User: The target is a bacterial cyclophilin-like domain-containing protein: MKIKISIEGGDVLTATMEDNSAARDFVSLLPITLEMNDFAGTEKAAGSLPKNLSTEDAPQGHKPEAGDLAHYAPWNNLAAFYKADKYAGGLVLLGRIDGDPSALDIAYSITVTIEQLN

The starting nanobody, numbered sequentially, is: QVQLQESGGGTVQPGGSLKLSCSAAPEIVSSINSMGWFRQAPGQEREFVAGISSSSGYTYYADSVKGRFTISRDNAMNAVYLQMNSVKAEDTAVYYCAAGVLTTVGGIRILRMYWGQGTQVTVSS

Co-folded model of the target and the binder:
Amino acid sequence: MKIKISIEGGDVLTATMEDNSAARDFVSLLPITLEMNDFAGTEKAAGSLPKNLSTEDAPQGHKPEAGDLAHYAPWNNLAAFYKADKYAGGLVLLGRIDGDPSALDIAYSITVTIEQLN
Amino acid sequence: QVQLQESGGGTVQPGGSLKLSCSAAPEIVSSINSMGWFRQAPGQEREFVAGISSSSGYTYYADSVKGRFTISRDNAMNAVYLQMNSVKAEDTAVYYCAAGVLTTVGGIRILRMYWGQGTQVTVSS
């Protein structure tokens, strides 16, 4: 399963989604436009999603790597990592950006439209 | 134009309690998807503290505040509250109210984030 991430005024990225409950729930929300804030110089993060994602099959947490699309269950959001960060409990991998995530390495907030690819 | 207004910040001794409030402007109230609190200490990155879903009422907490802080919502006032108990020096920060607002334009859902101006909490003996 692939998705398209269109950065307003910028690049278009694609990502390959994991086969897990949270990823399927996230894909069910598409298409969606998200305002994403920069956090820690490592990620762009959205606010709480309009639907709780099921984490019934998720491990306790995840150590994010550059290119990871993740769900932070304590806030019920989407985070897109452009750099690695430390292990976080409640972080669930949803998928990975295909290729270079550096288009996200911008100090200011961005708006993305995410949609399912065929 | 202020969309979220925090209040209740101030100075509190270690081990004490403080209650923060945040009210949403009427023009966004019907579209609020979630509300929550973030904080930023000097020289640190802004971090999540607590949140509450409008649809489910489910509450969320960062590990650092679990068991000490409680988030709640007053639907009659469209306000969110953060009860801070057993406060520690590391809780000293500017606390920001945040709201996720969900609208639909052209068949696409748009989730925007609104932020308050912040209220200072200082934990000092």
């Amino acid at each position: 399963m692939k998705i398209k991430i269109s950065i307003e005024g910028g690049d278009v990225l694609t990502a390959t989604m994991e086969d897990n409950s949270a990823a399927r729930d996230f894909v069910s929300l598409l298409p969606i436009t998200l305002e994403m804030n920069d956090f820690a110089g490592t990620e762009k993060a959205a606010g709480s999603l309009p639907k709780n994602l099921s984490t019934e099959d998720a491990p306790q947490g995840h150590k994010p790597e550059a290119g990871d699309l993740a769900h932070y269950a304590p806030w019920n959001n989407l985070a897109a990592f452009y750099k690695a960060d430390k292990y976080a409990g409640g972080l669930v991998l949803l998928g990975r950006i295909d290729g270079d995530p550096s288009a996200l390495d911008i100090a200011y907030s961005i708006t993305v439209t995410i949609e399912q690819l065929n | 134009q202020v969309q979220l207004q925090e209040s209740g910040g101030g100075t509190v001794q270690p081990g004490g309690s403080l209650k923060l409030s945040c009210s949403a402007a009427p023009e966004i109230v019907s579209s609020i998807n979630s509300m929550g609190w973030f904080r930023q200490a000097p020289g640190q990155e802004r971090e999540f503290v607590a949140g509450i879903s409008s649809s489910s009422g489910y509450t969320y907490y960062a590990d650092s505040v679990k068991g000490r802080f409680t988030i709640s919502r007053d639907n009659a006032m469209n306000a969110v509250y953060l009860q801070m108990n057993s406060v520690k020096a590391e809780d000293t920060a500017v606390y920001y109210c945040a709201a996720g607002v969900l609208t639909t334009v052209g068949g696409i859902r748009i989730l925007r984030m609104y932020w308050g101006q912040g209220t200072q909490v200082t934990v000092s003996s």

All structures and binding effects here are computed, not measured, and may be mistaken.

What happens with N33S, Y60M, I110V and L111F in the nanobody?

Expert: This design is far inferior by the score, so the start remains the baseline. No reliable binding pose emerges. In the start, binder N33 and Y60 hydrogen-bond to target S48 and N52, I110 rests on target T33, and L111 pairs its backbone with target T33 and E35. Disturbing any of these could be responsible.

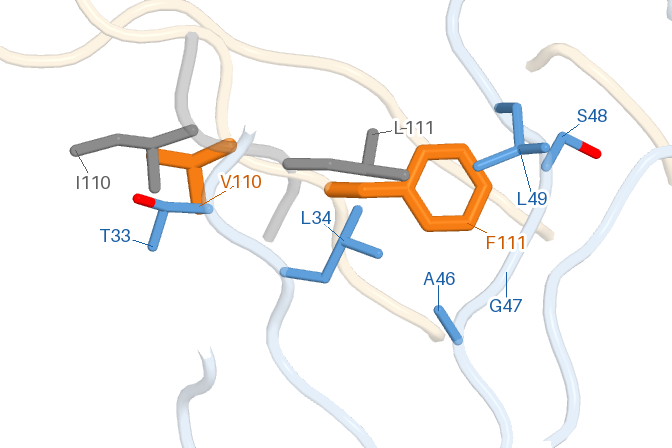
L111F and I110V near target T33, L34 and G47, with old side chains gray, new ones orange and target residues blue. Here and below, any dashes link polar atoms that lie close in one sampled model; a bond that most other predictions lack is treated as absent in the text.

User: What about S53R, G100S and M113E?

Expert: Together they are predicted to boost binding, and become the baseline. In CDR2, R53 reaches target S48 and N52 with hydrogen bonds the serine lacked. In CDR3, S100 adds one to the target's S48 backbone. E113 trades methionine's backbone bond to target E35 for hydrogen bonds to target N37 and W75. These polar matches plausibly outweigh some lost packing by binder Y60 and I108.

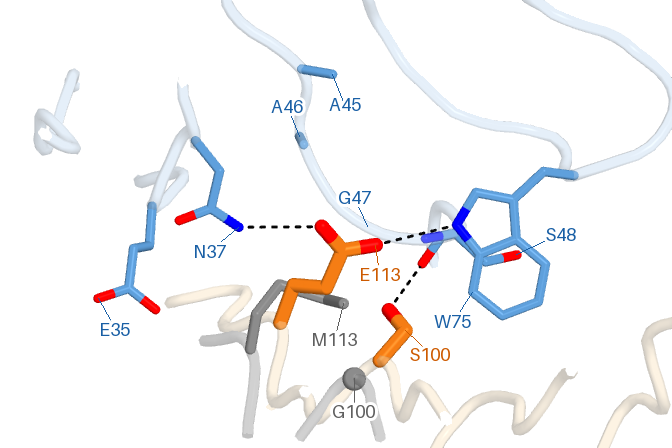
M113E and G100S beside target N37, S48 and W75.

User: And S34D, G36K, R53K and E113G?

Expert: Predicted binding diminishes sharply, with no dependable pose. Glycine cannot keep E113's side-chain bonds, and lysine offers fewer hydrogen-bonding options than R53. Binder positions 34 and 36 in CDR1 also bring charges beside target W75, which may be unfavorable.

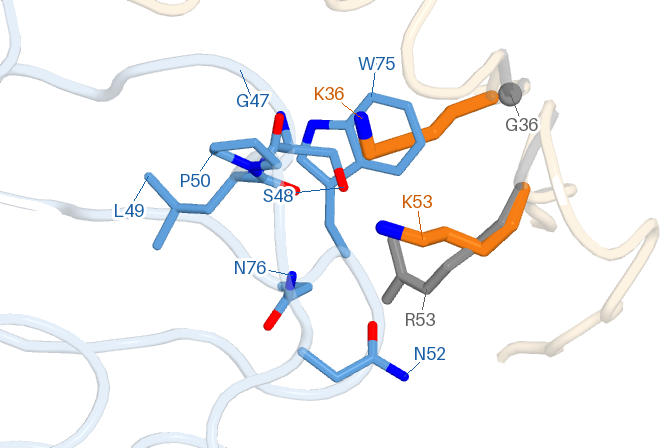
R53K and G36K overlaid on the baseline pose, near target N52 and W75.

User: How do N33Y, Y60S, L111W and E113L fare?

Expert: By the score they are much inferior, and the binder's placement is uncertain. Leucine cannot reproduce E113's bonds to target N37 and W75, serine may fall short of Y60's partners, and tryptophan may overfill L111's spot against target L34 and G47.

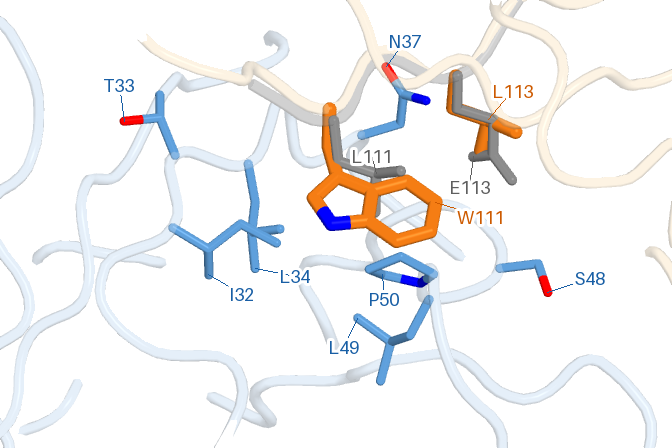
L111W and E113L overlaid on the baseline pose, near target L34 and N37.

User: What do N33L, S100K and R112K do?

Expert: They are predicted to diminish binding greatly, leaving no convincing pose. Leucine lacks the amide that lets N33 bond to the target backbone at S48 and L49. Lysine may be too long where S100 nestles against target G47 and S48.

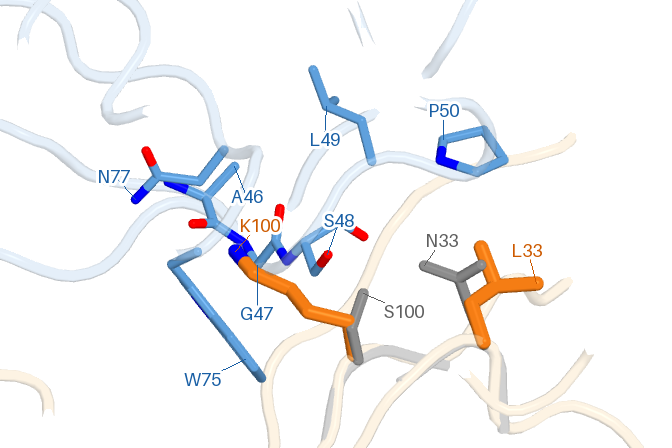
S100K and N33L overlaid on the baseline pose, near target G47 and S48.

User: Suppose the edits are N33Q, A98L and L111F?

Expert: The design is far inferior by the score, without a settled pose. Glutamine keeps N33's amide but moves it outward. The other edits add bulk where binder A98 grazes target W75 and L111 meets target L34, so crowding is a possible cause.

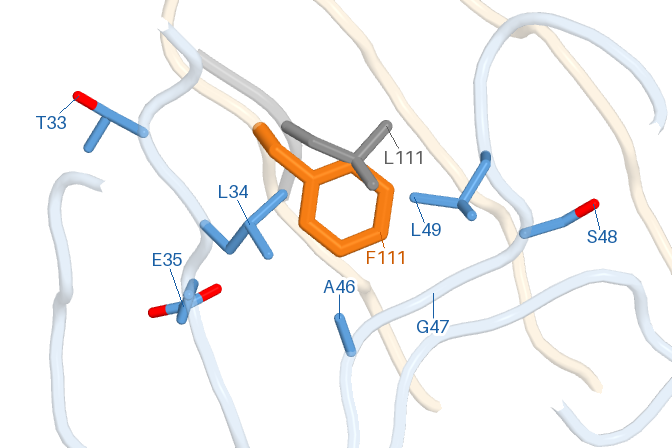
L111F overlaid on the baseline pose, near target L34 and G47.

User: What of G36F, S100K, L102Q and E113Y?

Expert: Binding is predicted to diminish steeply, and no pose is trustworthy. Large side chains replace binder G36, S100 and E113 around target G47 and W75, where room may be limited. Glutamine also makes L102's greasy contact with target P50 more polar.

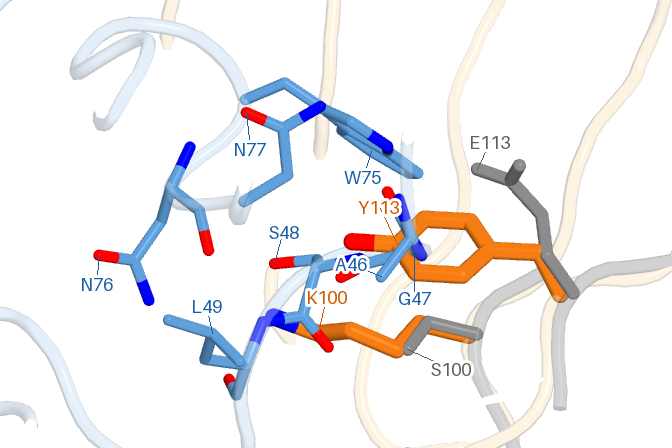
E113Y and S100K overlaid on the baseline pose, near target G47 and W75.

User: And T103W, L111V and R112K?

Expert: This design is superior by the score and becomes the baseline. V111 keeps the backbone pairing with target T33 and E35, though it loses touch with target L49. Valine favors extended strands, which may help. K112 rests against target E35, which arginine only brushed, and binder R53 gains bonds to the target backbone at A73 and P74. Position 103 has no lasting contact before or after, so its role is unexplained.

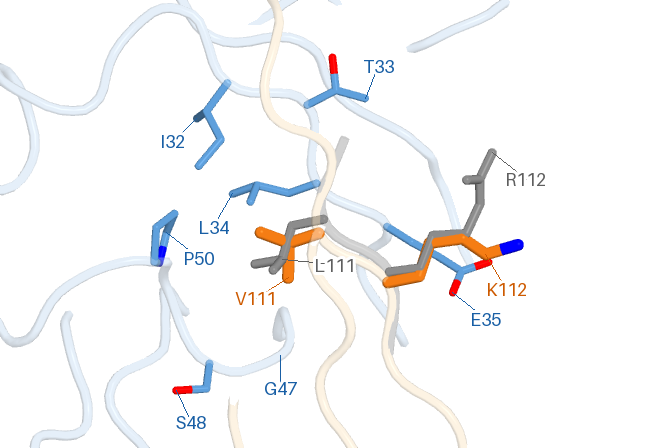
L111V and R112K beside target T33, L34 and E35.

User: How about G36W, S100Q and R109L?

Expert: A large drop in binding is predicted, with no credible pose. Binder positions 36 and 100 again grow, perhaps crowding target W75 and S48. Leucine also removes R109's hydrogen bond to the target's L29 backbone, though that loss is not isolated.

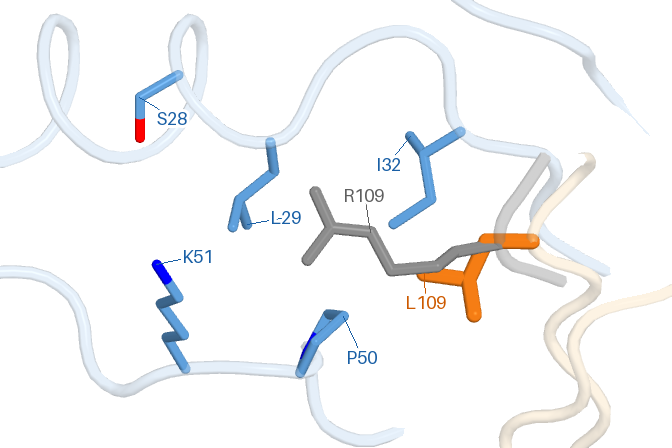
R109L overlaid on the baseline pose, near target L29, I32 and P50.

User: What follows from S34R, R53P and S100K?

Expert: The result is greatly inferior by the score, and the pose is unresolved. Proline cannot supply R53's bonds to target N52, A73 and P74. Long, positive side chains replace two binder serines that bond to target S48, and probably fit poorly.

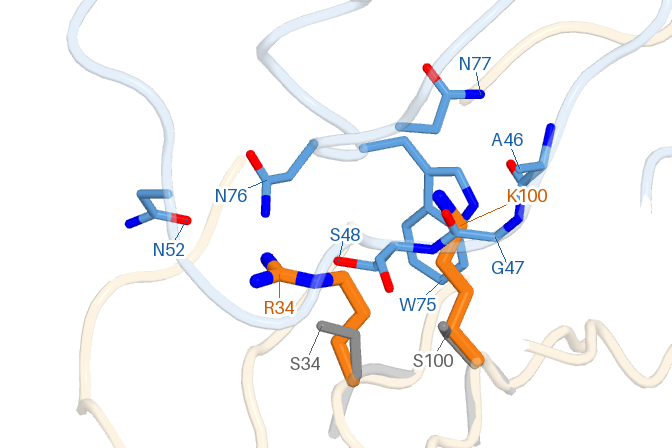
S100K and S34R overlaid on the baseline pose, near target S48 and W75.

User: What about G51R, R53S, L102R and E113R?

Expert: These are predicted to diminish binding heavily, with no reliable placement. Serine lacks R53's reach, while arginines arrive beside target W75 and P50. The one replacing E113 reverses the charge and cannot accept hydrogen bonds as glutamate does.

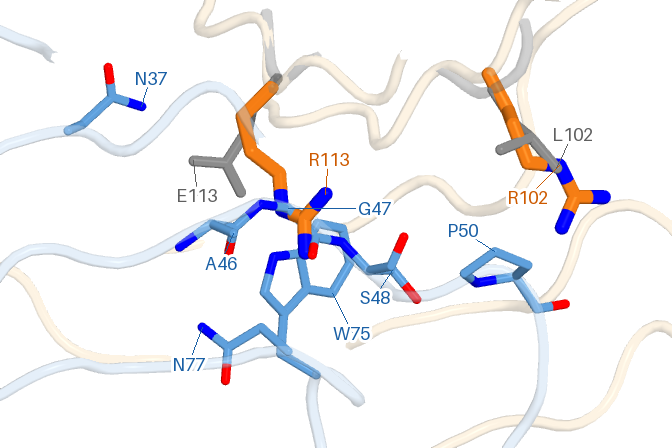
E113R and L102R overlaid on the baseline pose, near target N37, P50 and W75.

User: And Y60F, L102F, V111R and E113T?

Expert: By the score, this design is far inferior, and its pose is doubtful. F60 lacks the hydroxyl for bonding to target N52, and T113 may be too short to reach target N37 and W75. Arginine brings charge to V111's nonpolar contact with target L34.

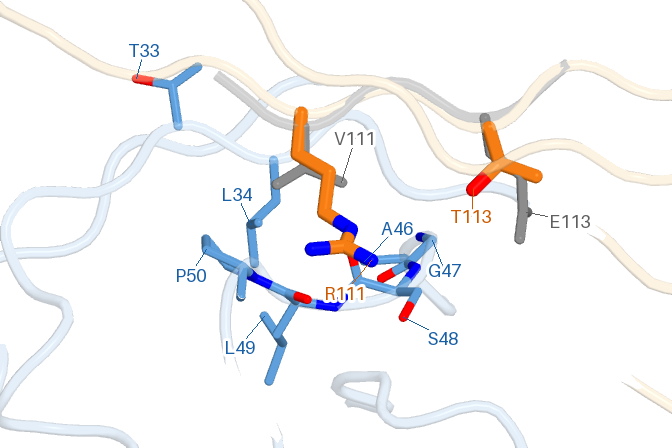
V111R and E113T overlaid on the baseline pose, near target L34 and G47.

User: How do S34A, Y58S, L102V and R109I fare?

Expert: They are predicted to boost binding, giving a new baseline. I109 gives up arginine's bond to target L29, but adds packing on target I32 and a backbone bond with target P31. Its branched, nonpolar shape may suit this strand edge. A34 loses the bond to target S48 but stays against target W75, and V102 still touches target P50. Binder position 58 makes no consistent contact either way.

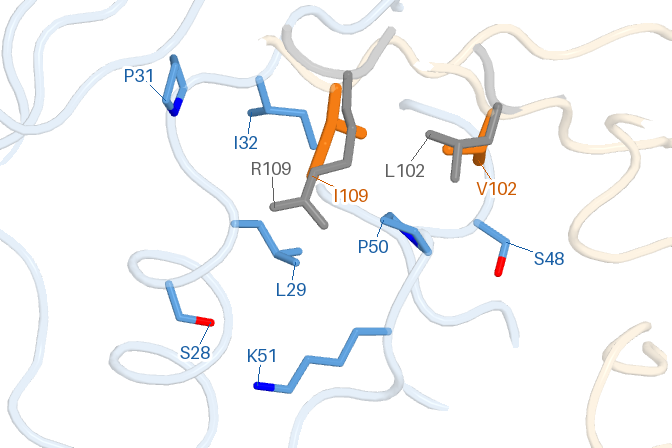
R109I and L102V beside target L29, P31, I32 and P50.

User: What happens with A34L, I109Y, V111N and E113I?

Expert: The design is much inferior by the score. Y109 and N111 lose backbone bonds with target P31 and E35 respectively, and I113 loses the bonds to target N37 and W75. These losses apparently outweigh L34's added packing on target S48, N111's new bonds to target G47 and S48, and a salt bridge from binder K112 to target E35.

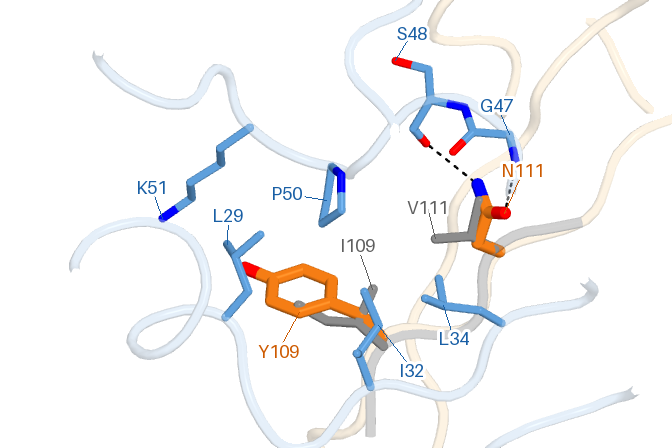
V111N and I109Y beside target I32, L34 and P50.

User: And G51L, R53S and E113Y?

Expert: Predicted binding diminishes greatly. S53 loses all of arginine's contacts, while L51, like the glycine before it, only skims the target. Y113 packs against and bonds to target W75 but drops the bond to target N37. The lost hydrogen bonds are a plausible cause.

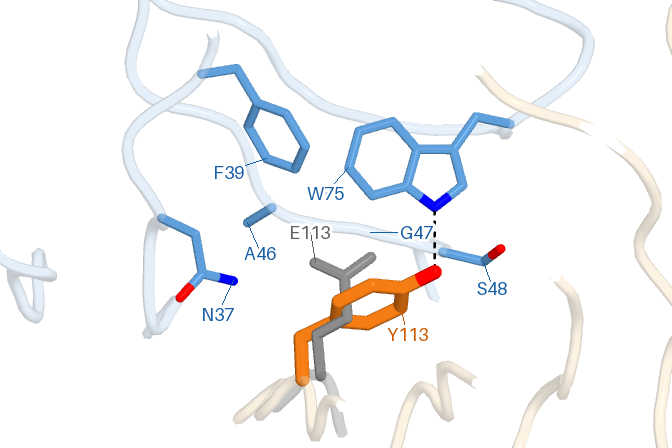
E113Y beside target N37, G47 and W75.

User: Which design is best overall, and what does this target want?

Expert: The best carries S34A, S53R, Y58S, G100S, L102V, T103W, R109I, L111V, R112K and M113E, and is far superior to the start by the score: QVQLQESGGGTVQPGGSLKLSCSAAPEIVSSINAMGWFRQAPGQEREFVAGIRSSSGSTYYADSVKGRFTISRDNAMNAVYLQMNSVKAEDTAVYYCAASVVWTVGGIIIVKEYWGQGTQVTVSS

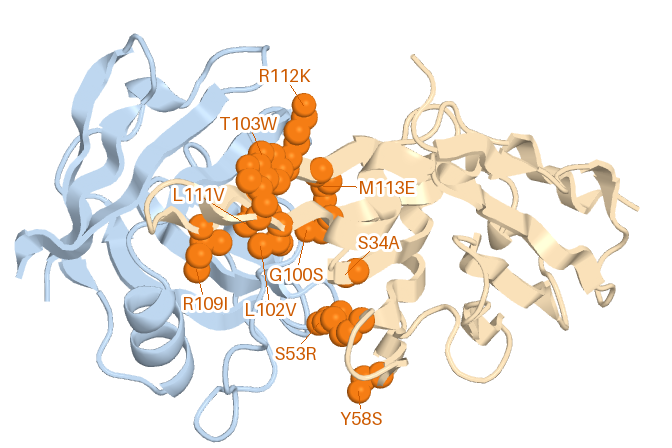
The whole final complex, with the target pale blue, the binder pale orange and changed side chains as orange spheres.

Because the edits come in groups, single-position preferences are inferences. The predictions favor CDR3 pairing its backbone along target P31 to E35, with branched, nonpolar I109 and V111. They favor hydrogen bonds from binder E113 to target N37 and W75, R53 to target N52, A73 and P74, and N33 and S100 to the target backbone around S48. Binder F38, F48 and Y60 supply aromatic packing around target P74 and W75, while a modest aliphatic side chain at 102 covers target P50.

The predictions favor keeping binder positions 34, 36, 51, 98 and 100 small, avoiding aromatic or polar side chains at 111, and leaving N33, R53, Y60 and E113 in place.